# Mutating a minibinder against a Neisseria glycosyltransferase

Our target is a glycosyltransferase family 25 protein from Neisseria.

Target sequence: MQNHVISLASAAERRAHITDTFGVRGIPFQFFDALMPSEELNRMMAELVPGLAKQHLLSEVEKACFMSHAVLWKL

Starting minibinder: SNEIIKIDPNGKIIIIEDDDDDKKPLASLVSDGIISYAYQKGDRAIIHIIDENLKPLREFKMKRDKDGKFEPKVKKLN

This is the structural model for those sequences.
């Protein structure tokens, strides 16, 4: 089993800290570049999780979070 | 029991033991004030969003349909 950590590609200090922490504990993992709110994300939501855009309980950042998990799970 | 790995906003690893052996861990996320973790149970993926105090905020479930798309269900927990 392989752990994935979803994190912004631009968050270099956070990624370095996660890499160090997982390394100390011997936990293998891969980064996944967190998706961000965008027109591209809107298109991906319509394609992969069509009901997600209609979820008024979710912020745009929360929708991007769910889409990151959905893309990973599709793989 | 399974270990579900969460990462707080500072990158600190939080490991949660779970008695449900049917949960298969999938991913953890840390991004701009959002912490989430996901696992697979049966034919569904369950995603939890939690706050920085580990208080549950959202539960999101996904199930594949015949077209390979996901059907979402969202539950507000607080």
């Amino acid at each position: 089993m392989q752990n994935h950590v979803i994190s912004l590609a631009s968050a270099a200090e956070r990624r370095a800290h996660i890499t160090d922490t997982f390394g100390v504990r011997g936990i293998p993992f891969q980064f996944f570049d967190a998706l961000m709110p965008s027109e591209e994300l809107n298109r991906m939501m319509a394609e992969l999780v069509p009901g997600l855009a209609k979820q008024h309980l979710l912020s745009e950042v929360e929708k991007a979070c769910f889409m990151s998990h959905a893309v990973l799970w599709k793989l | 029991s399974n270990e579900i790995i969460k990462i707080d906003p500072n990158g600190k690893i939080i490991i949660i033991e779970d008695d449900d052996d049917d949960k298969k861990p999938l991913a953890s996320l840390v991004s701009d004030g959002i912490i989430s973790y996901a696992y697979q149970k049966g034919d569904r993926a369950i995603i939890h969003i939690i706050d920085e105090n580990l208080k549950p905020l959202r539960e999101f479930k996904m199930k594949r349909d015949k077209d390979g798309k996901f059907e979402p269900k969202v539950k507000k927990l607080n």

Every structure and outcome here is computed, with nothing measured in a lab.

## Ile13Met/Leu26Val

We begin with two binder strands. Ile13 rests on the target's Thr21, Phe22 and Arg25, and Leu26 on its Trp73. This candidate ranks lower than the starting design, which remains our incumbent.

Met13 adds target Ile27, but Val26 trades Trp73 for Leu72, and binder Val30 loses a backbone hydrogen bond to target Ile6. Those losses may outweigh the extra contact.

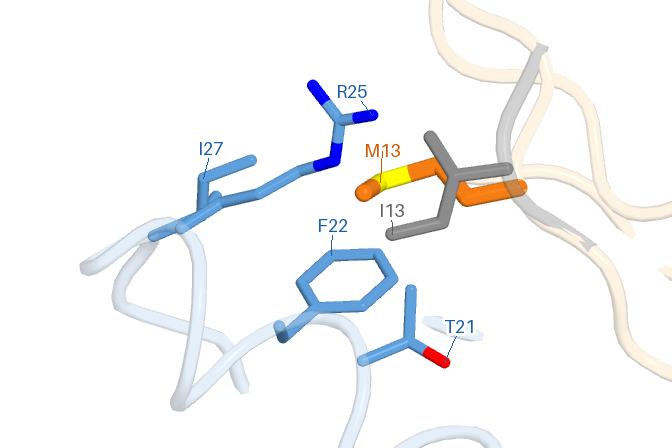
Ile13Met beside target Thr21, Phe22, Arg25 and Ile27, with the old side chain gray, the new one orange and target residues blue. These views use one predicted model apiece and draw its polar contacts as dashes; the text counts only contacts that most of the models share.

## Ile49Trp

Binder Ile49 lies against Glu62 and Cys65 on a target helix. With tryptophan there, predicted binding is about the same, so we keep the incumbent.

The large ring also reaches target Phe66, while binder Asn10 loses its hydrogen bond to target His17. There seems to be room for bulk, but little reward.

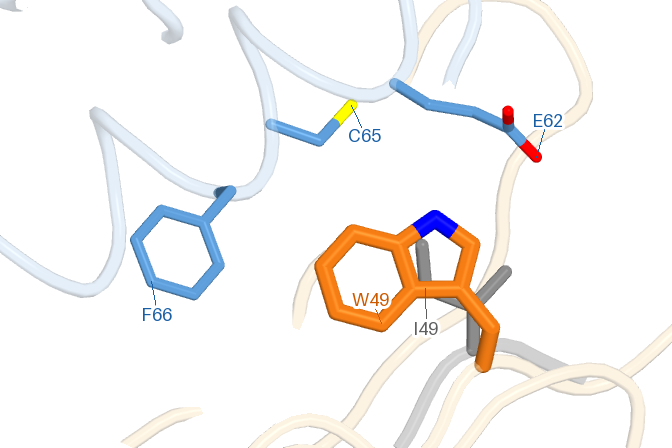
Ile49Trp with target Glu62, Cys65 and Phe66.

## Pro9Glu

Pro9, in a binder loop, makes a backbone hydrogen bond to target Arg14. The glutamate candidate ranks level with the incumbent and is set aside.

You might expect a salt bridge to the arginine, but we see only the same backbone bond, which needs no particular side chain.

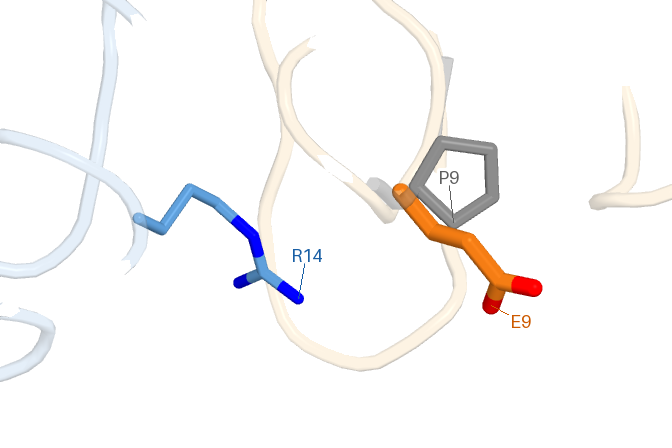
Pro9Glu with target Arg14.

## Ile7Trp/Val30Trp

Binder Ile7 touches target Val5 and Phe22. Val30 pairs its backbone with target Ile6 and leans on Arg14. Two tryptophans bring a predicted loss.

Trp7 finds no lasting partner. Trp30 hydrogen-bonds to Arg14 but gives up the Ile6 pairing. Either ring may be too large for its site.

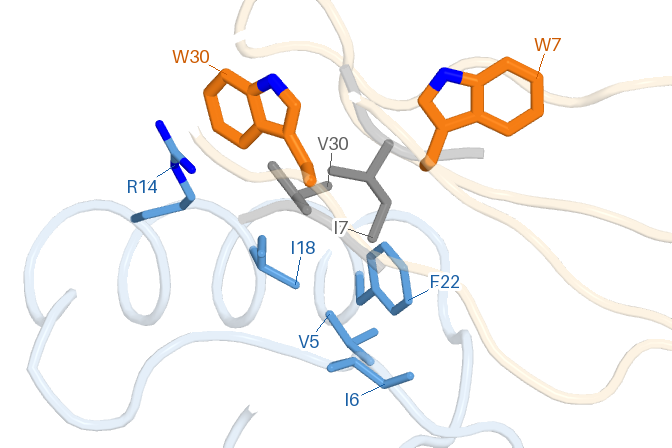
Ile7Trp/Val30Trp with target Val5, Ile6, Arg14, Ile18 and Phe22.

## Lys12Asp/Ile13Pro

On the binder's second strand, Lys12 only grazes target His17, while Ile13 covers Thr21, Phe22 and Arg25. Predicted affinity increases, and this becomes the incumbent.

Asp12 now hydrogen-bonds to His17. Pro13 keeps the old partners, adds Ile27 and makes a backbone hydrogen bond to Arg25, while binder Gly11 gains one to Thr21. The segment probably fits the target helix better, though we cannot divide the credit.

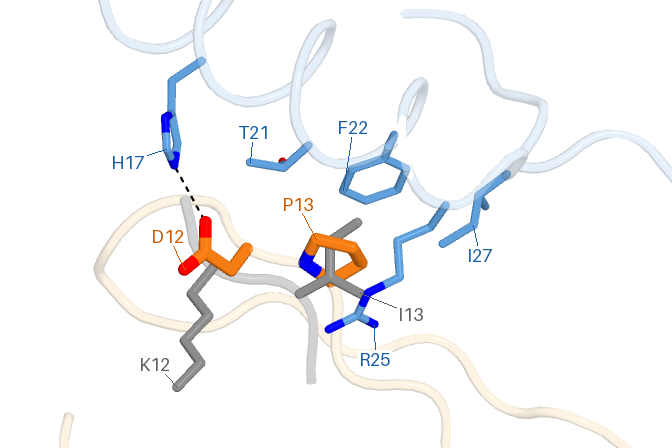
Lys12Asp/Ile13Pro with target His17, Thr21, Phe22, Arg25 and Ile27.

## Pro9Asp/Ala38Thr

Binder Pro9 now just brushes target Arg14, and Ala38, on the fourth strand, sits against target His69. Here the predicted loss is large.

Thr38 adds a hydrogen bond to His69, but Asp9 has no stable contact, and binder Gly11 loses its bond to target Thr21. Perhaps the loop shifts, although glutamate at position 9 was tolerated earlier and threonine could be responsible.

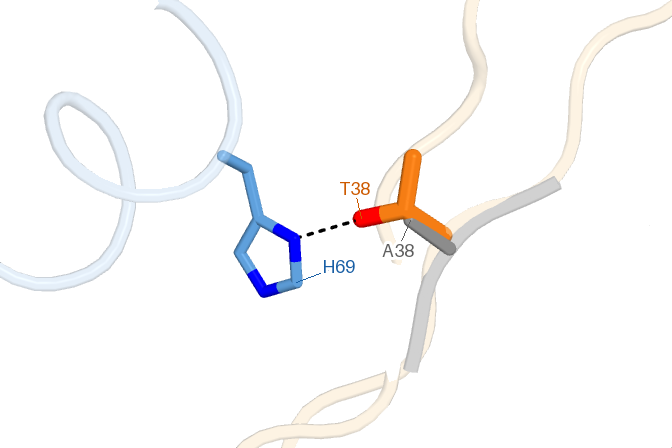
Ala38Thr with target His69.

## Ser28Ala/Ser31Ile

Binder Ser28 pairs its backbone with the target strand at His4 and Ile6, and Ser31 skims target Leu8 and Ala34. Predicted affinity is essentially unchanged, and the incumbent stays.

Ala28 preserves the pairing, suggesting that the hydroxyl is dispensable. Ile31 settles against Leu8 and Ala34, with no net benefit for the pair.

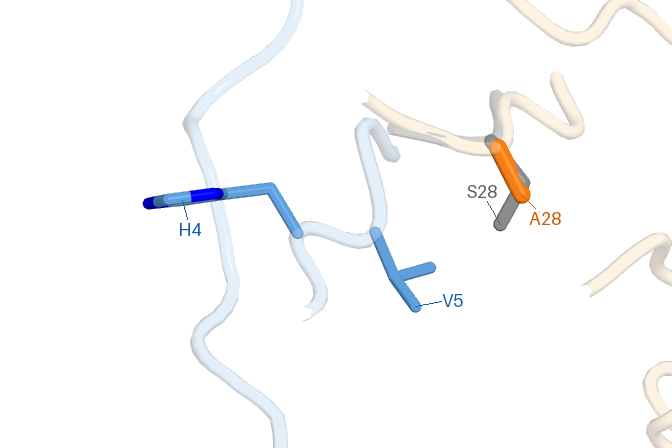
Ser28Ala with target His4 and Val5.

## Pro72Val

Pro72, on the binder's last strand, touches Val49 and Gly51 in the target. The valine candidate ranks higher and takes over as incumbent.

Val72 keeps Val49 and exchanges Gly51 for Phe66, and binder Asp32 gains a salt bridge to target Arg14. Valine favors strands and plausibly suits this hydrophobic patch. Notice that this mutation stands alone, so it gets the credit.

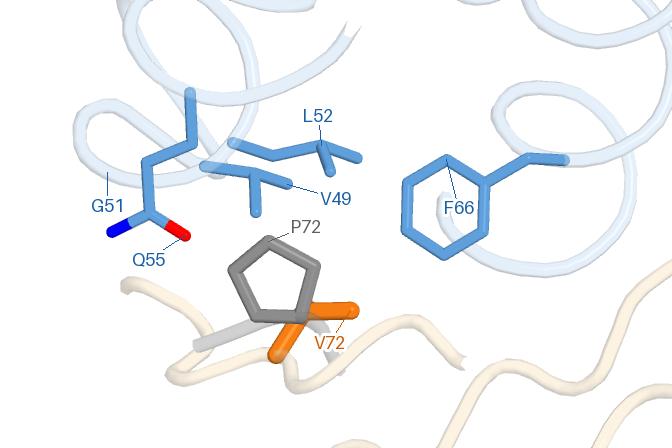
Pro72Val with target Val49, Gly51, Leu52, Gln55 and Phe66.

## Gln40Glu

Binder Gln40 both hydrogen-bonds to target Trp73 and lies against it. Glutamate leaves the ranking about where it was, so we retain glutamine.

The packing goes, but the hydrogen bond survives, presumably because either side chain can accept one from the indole.

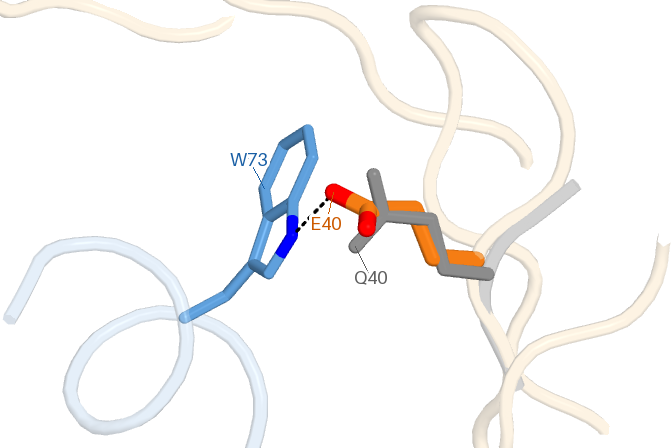
Gln40Glu with target Trp73.

## Leu26Phe/Leu29Ala

Both positions lie on the binder strand that pairs with the target. Leu26 touches target Trp73, and Leu29 touches Ile6 and Cys65. We get neither a predicted gain nor a loss, and carry neither mutation forward.

Phe26 spans target Leu72 and Trp73 and pairs its backbone with His4, while Ala29 lets go of Cys65. The two effects may cancel.

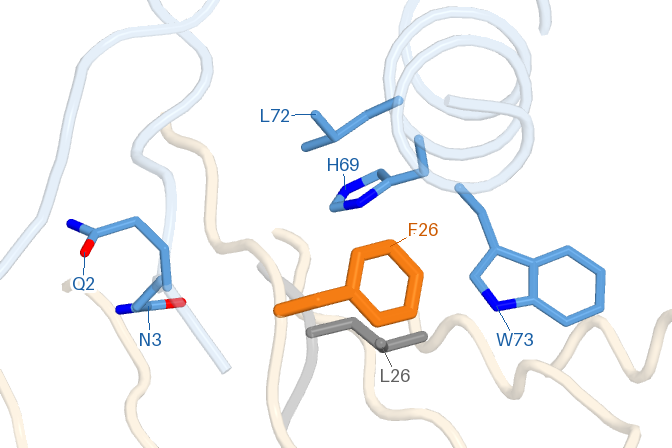
Leu26Phe with target Gln2, Asn3, His69, Leu72 and Trp73.

## Met62Asp/Val72Leu

Binder Met62 lies across target Phe66, Ala70 and Trp73, and Val72 meets Val49 and Phe66. Predicted binding is much weaker.

Asp62 hardly reaches the two aromatic rings. Leu72 keeps Phe66 but swaps Val49 for Leu52 and Gln55. A short, charged side chain on a hydrophobic surface is the likelier culprit, though leucine may contribute.

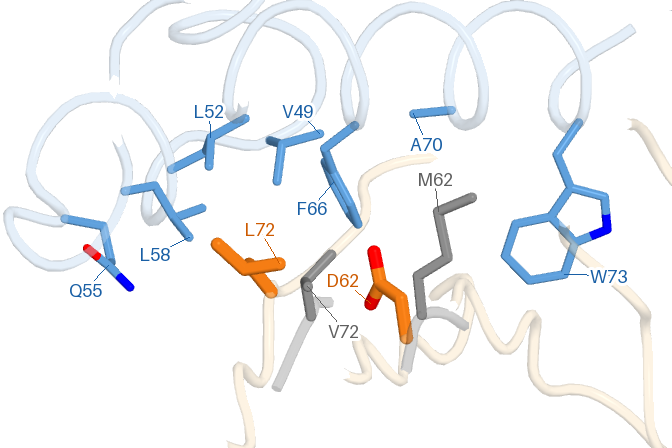
Met62Asp/Val72Leu with target Val49, Leu52, Gln55, Leu58, Phe66, Ala70 and Trp73.

## Pro13Ala/Phe70Thr

Binder Pro13 contacts target Thr21, Phe22, Arg25 and Ile27. Phe70 pairs its backbone with target Leu48 and nestles among Leu48, Val49, Ala70, Trp73 and Lys74. With both replaced, predicted affinity decreases.

The backbone hydrogen bonds persist, but Ala13 rests only on Phe22, and Thr70 only on Val49. The smaller side chains probably leave too much surface uncovered.

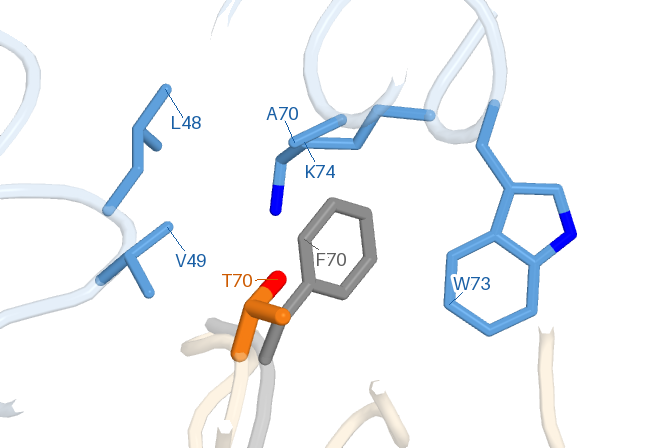
Phe70Thr with target Leu48, Val49, Ala70, Trp73 and Lys74.

## Ala27Met

Ala27, in the binder's pairing strand, faces target His4 and Ile6. Methionine ranks lower.

Yet it keeps both partners and adds target His69 and Leu72. The contacts don't explain this result, though crowding is one possibility.

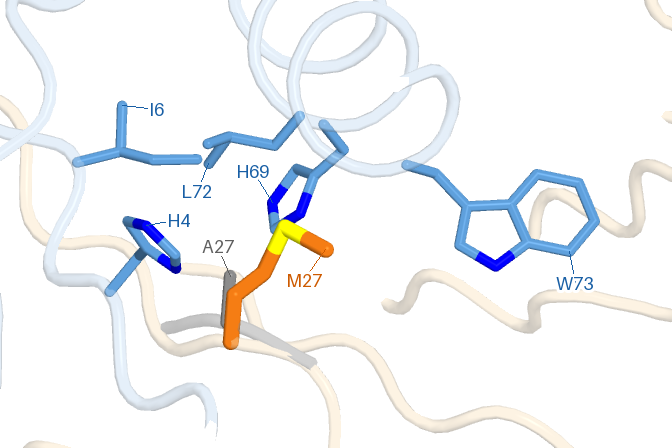
Ala27Met with target His4, Ile6, His69, Leu72 and Trp73.

## Leu26Phe/Ala45Leu

Binder Leu26 and Ala45 approach target Trp73 from different strands. Enlarging both gives a predicted gain and a new incumbent.

Phe26 again covers target Leu72 and Trp73 and pairs with His4, while Leu45 offers the tryptophan a larger hydrophobic surface. Phe26 made no net difference alongside Ala29, so the gain could come from Leu45, from Phe26 with Leu29 intact, or from both.

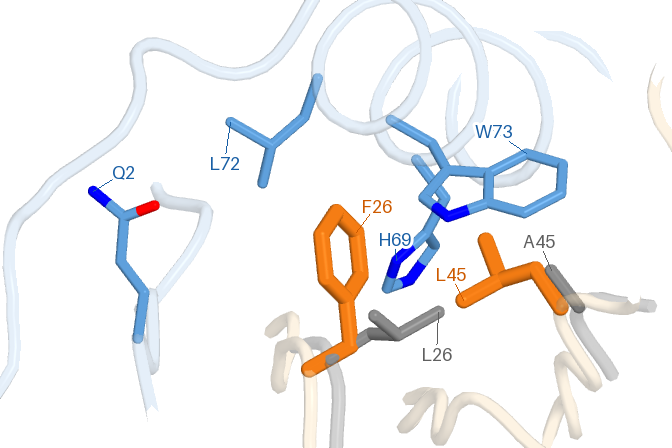
Leu26Phe/Ala45Leu with target Gln2, His69, Leu72 and Trp73.

## Gly11Asp/Ile34Val

Binder Gly11 makes a backbone hydrogen bond to target Thr21, and Ile34 sits on Val61, Glu62 and Cys65. This candidate ranks far lower.

Asp11 loses that bond and only brushes target His17, and its binder neighbors Asn10 and Pro13 lose contacts too. Val34 no longer reaches Glu62. Glycine may permit a backbone shape that aspartate disfavors, but neither mutation is tested alone.

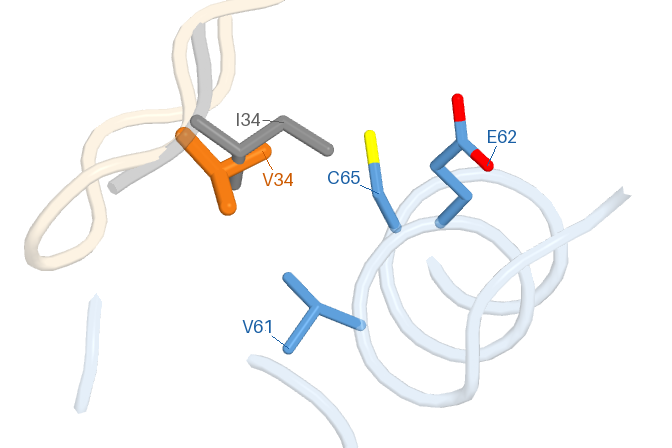
Ile34Val with target Val61, Glu62 and Cys65.

## Ala27Pro

We return to binder Ala27, resting on target His4 and Ile6. With proline, predicted affinity decreases sharply.

Pro27 touches only target Asn3, and binder Phe26 and Ser28 both lose their backbone bonds to His4. Proline lacks an amide hydrogen and restricts the backbone, so it probably distorts the paired strand. Since methionine also loses ground, this site seems to prefer something small that fits a regular strand.

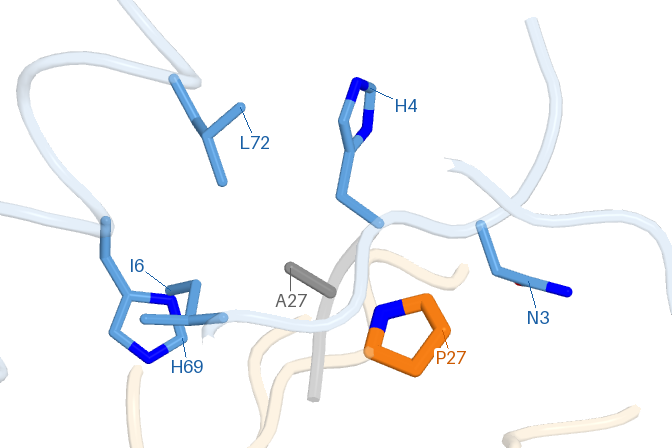
Ala27Pro with target Asn3, His4, Ile6, His69 and Leu72.

## What this target wants

The best design carries Lys12Asp/Ile13Pro/Leu26Phe/Ala45Leu/Pro72Val. It ranks far higher than the start, and its interface is predicted with confidence.

Final sequence: SNEIIKIDPNGDPIIIEDDDDDKKPFASLVSDGIISYAYQKGDRLIIHIIDENLKPLREFKMKRDKDGKFEVKVKKLN

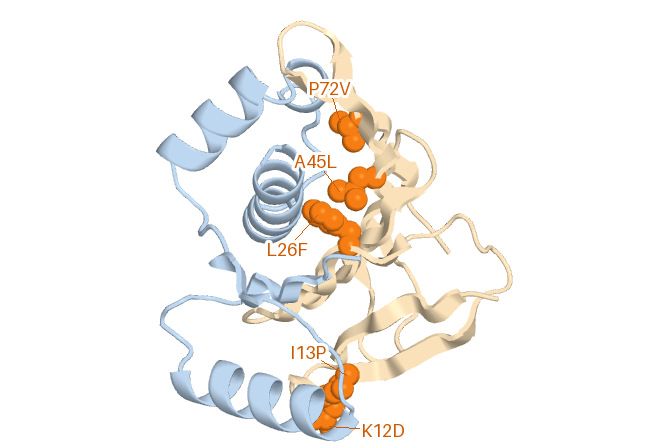
The final complex, with the target pale blue, the binder pale orange and side chains that differ from the start as orange spheres.

The predictions favor a binder strand whose backbone, at positions 26, 28 and 30, pairs with target His4 and Ile6. Alanine is the preferred residue tested at 27, while 28 accepts serine or alanine.

They also favor hydrophobic cover from target Cys65 to Trp73. Binder Phe26, Leu45, Met62 and Phe70 surround Trp73, with a hydrogen-bond acceptor at 40. Ile34, Ile47, Ile49 and Phe60 continue along that helix, and Val72 links target Phe66 to Val49.

Against the target helix from Arg14 to Arg25, the favored binder combination is Gly11, Asp12 and Pro13, which supply hydrogen bonds and compact packing, with Ile7 nearby. Salt bridges join binder Asp32 to target Arg14 and binder Arg58 to target Glu62.

As for what to avoid, the clearest predicted losses come from proline or methionine at binder position 27. Paired mutations also caution against aspartate at 9, 11 or 62, tryptophan at 7 and 30, and shrinking 13 and 70. Extra contacts alone do not guarantee a predicted gain.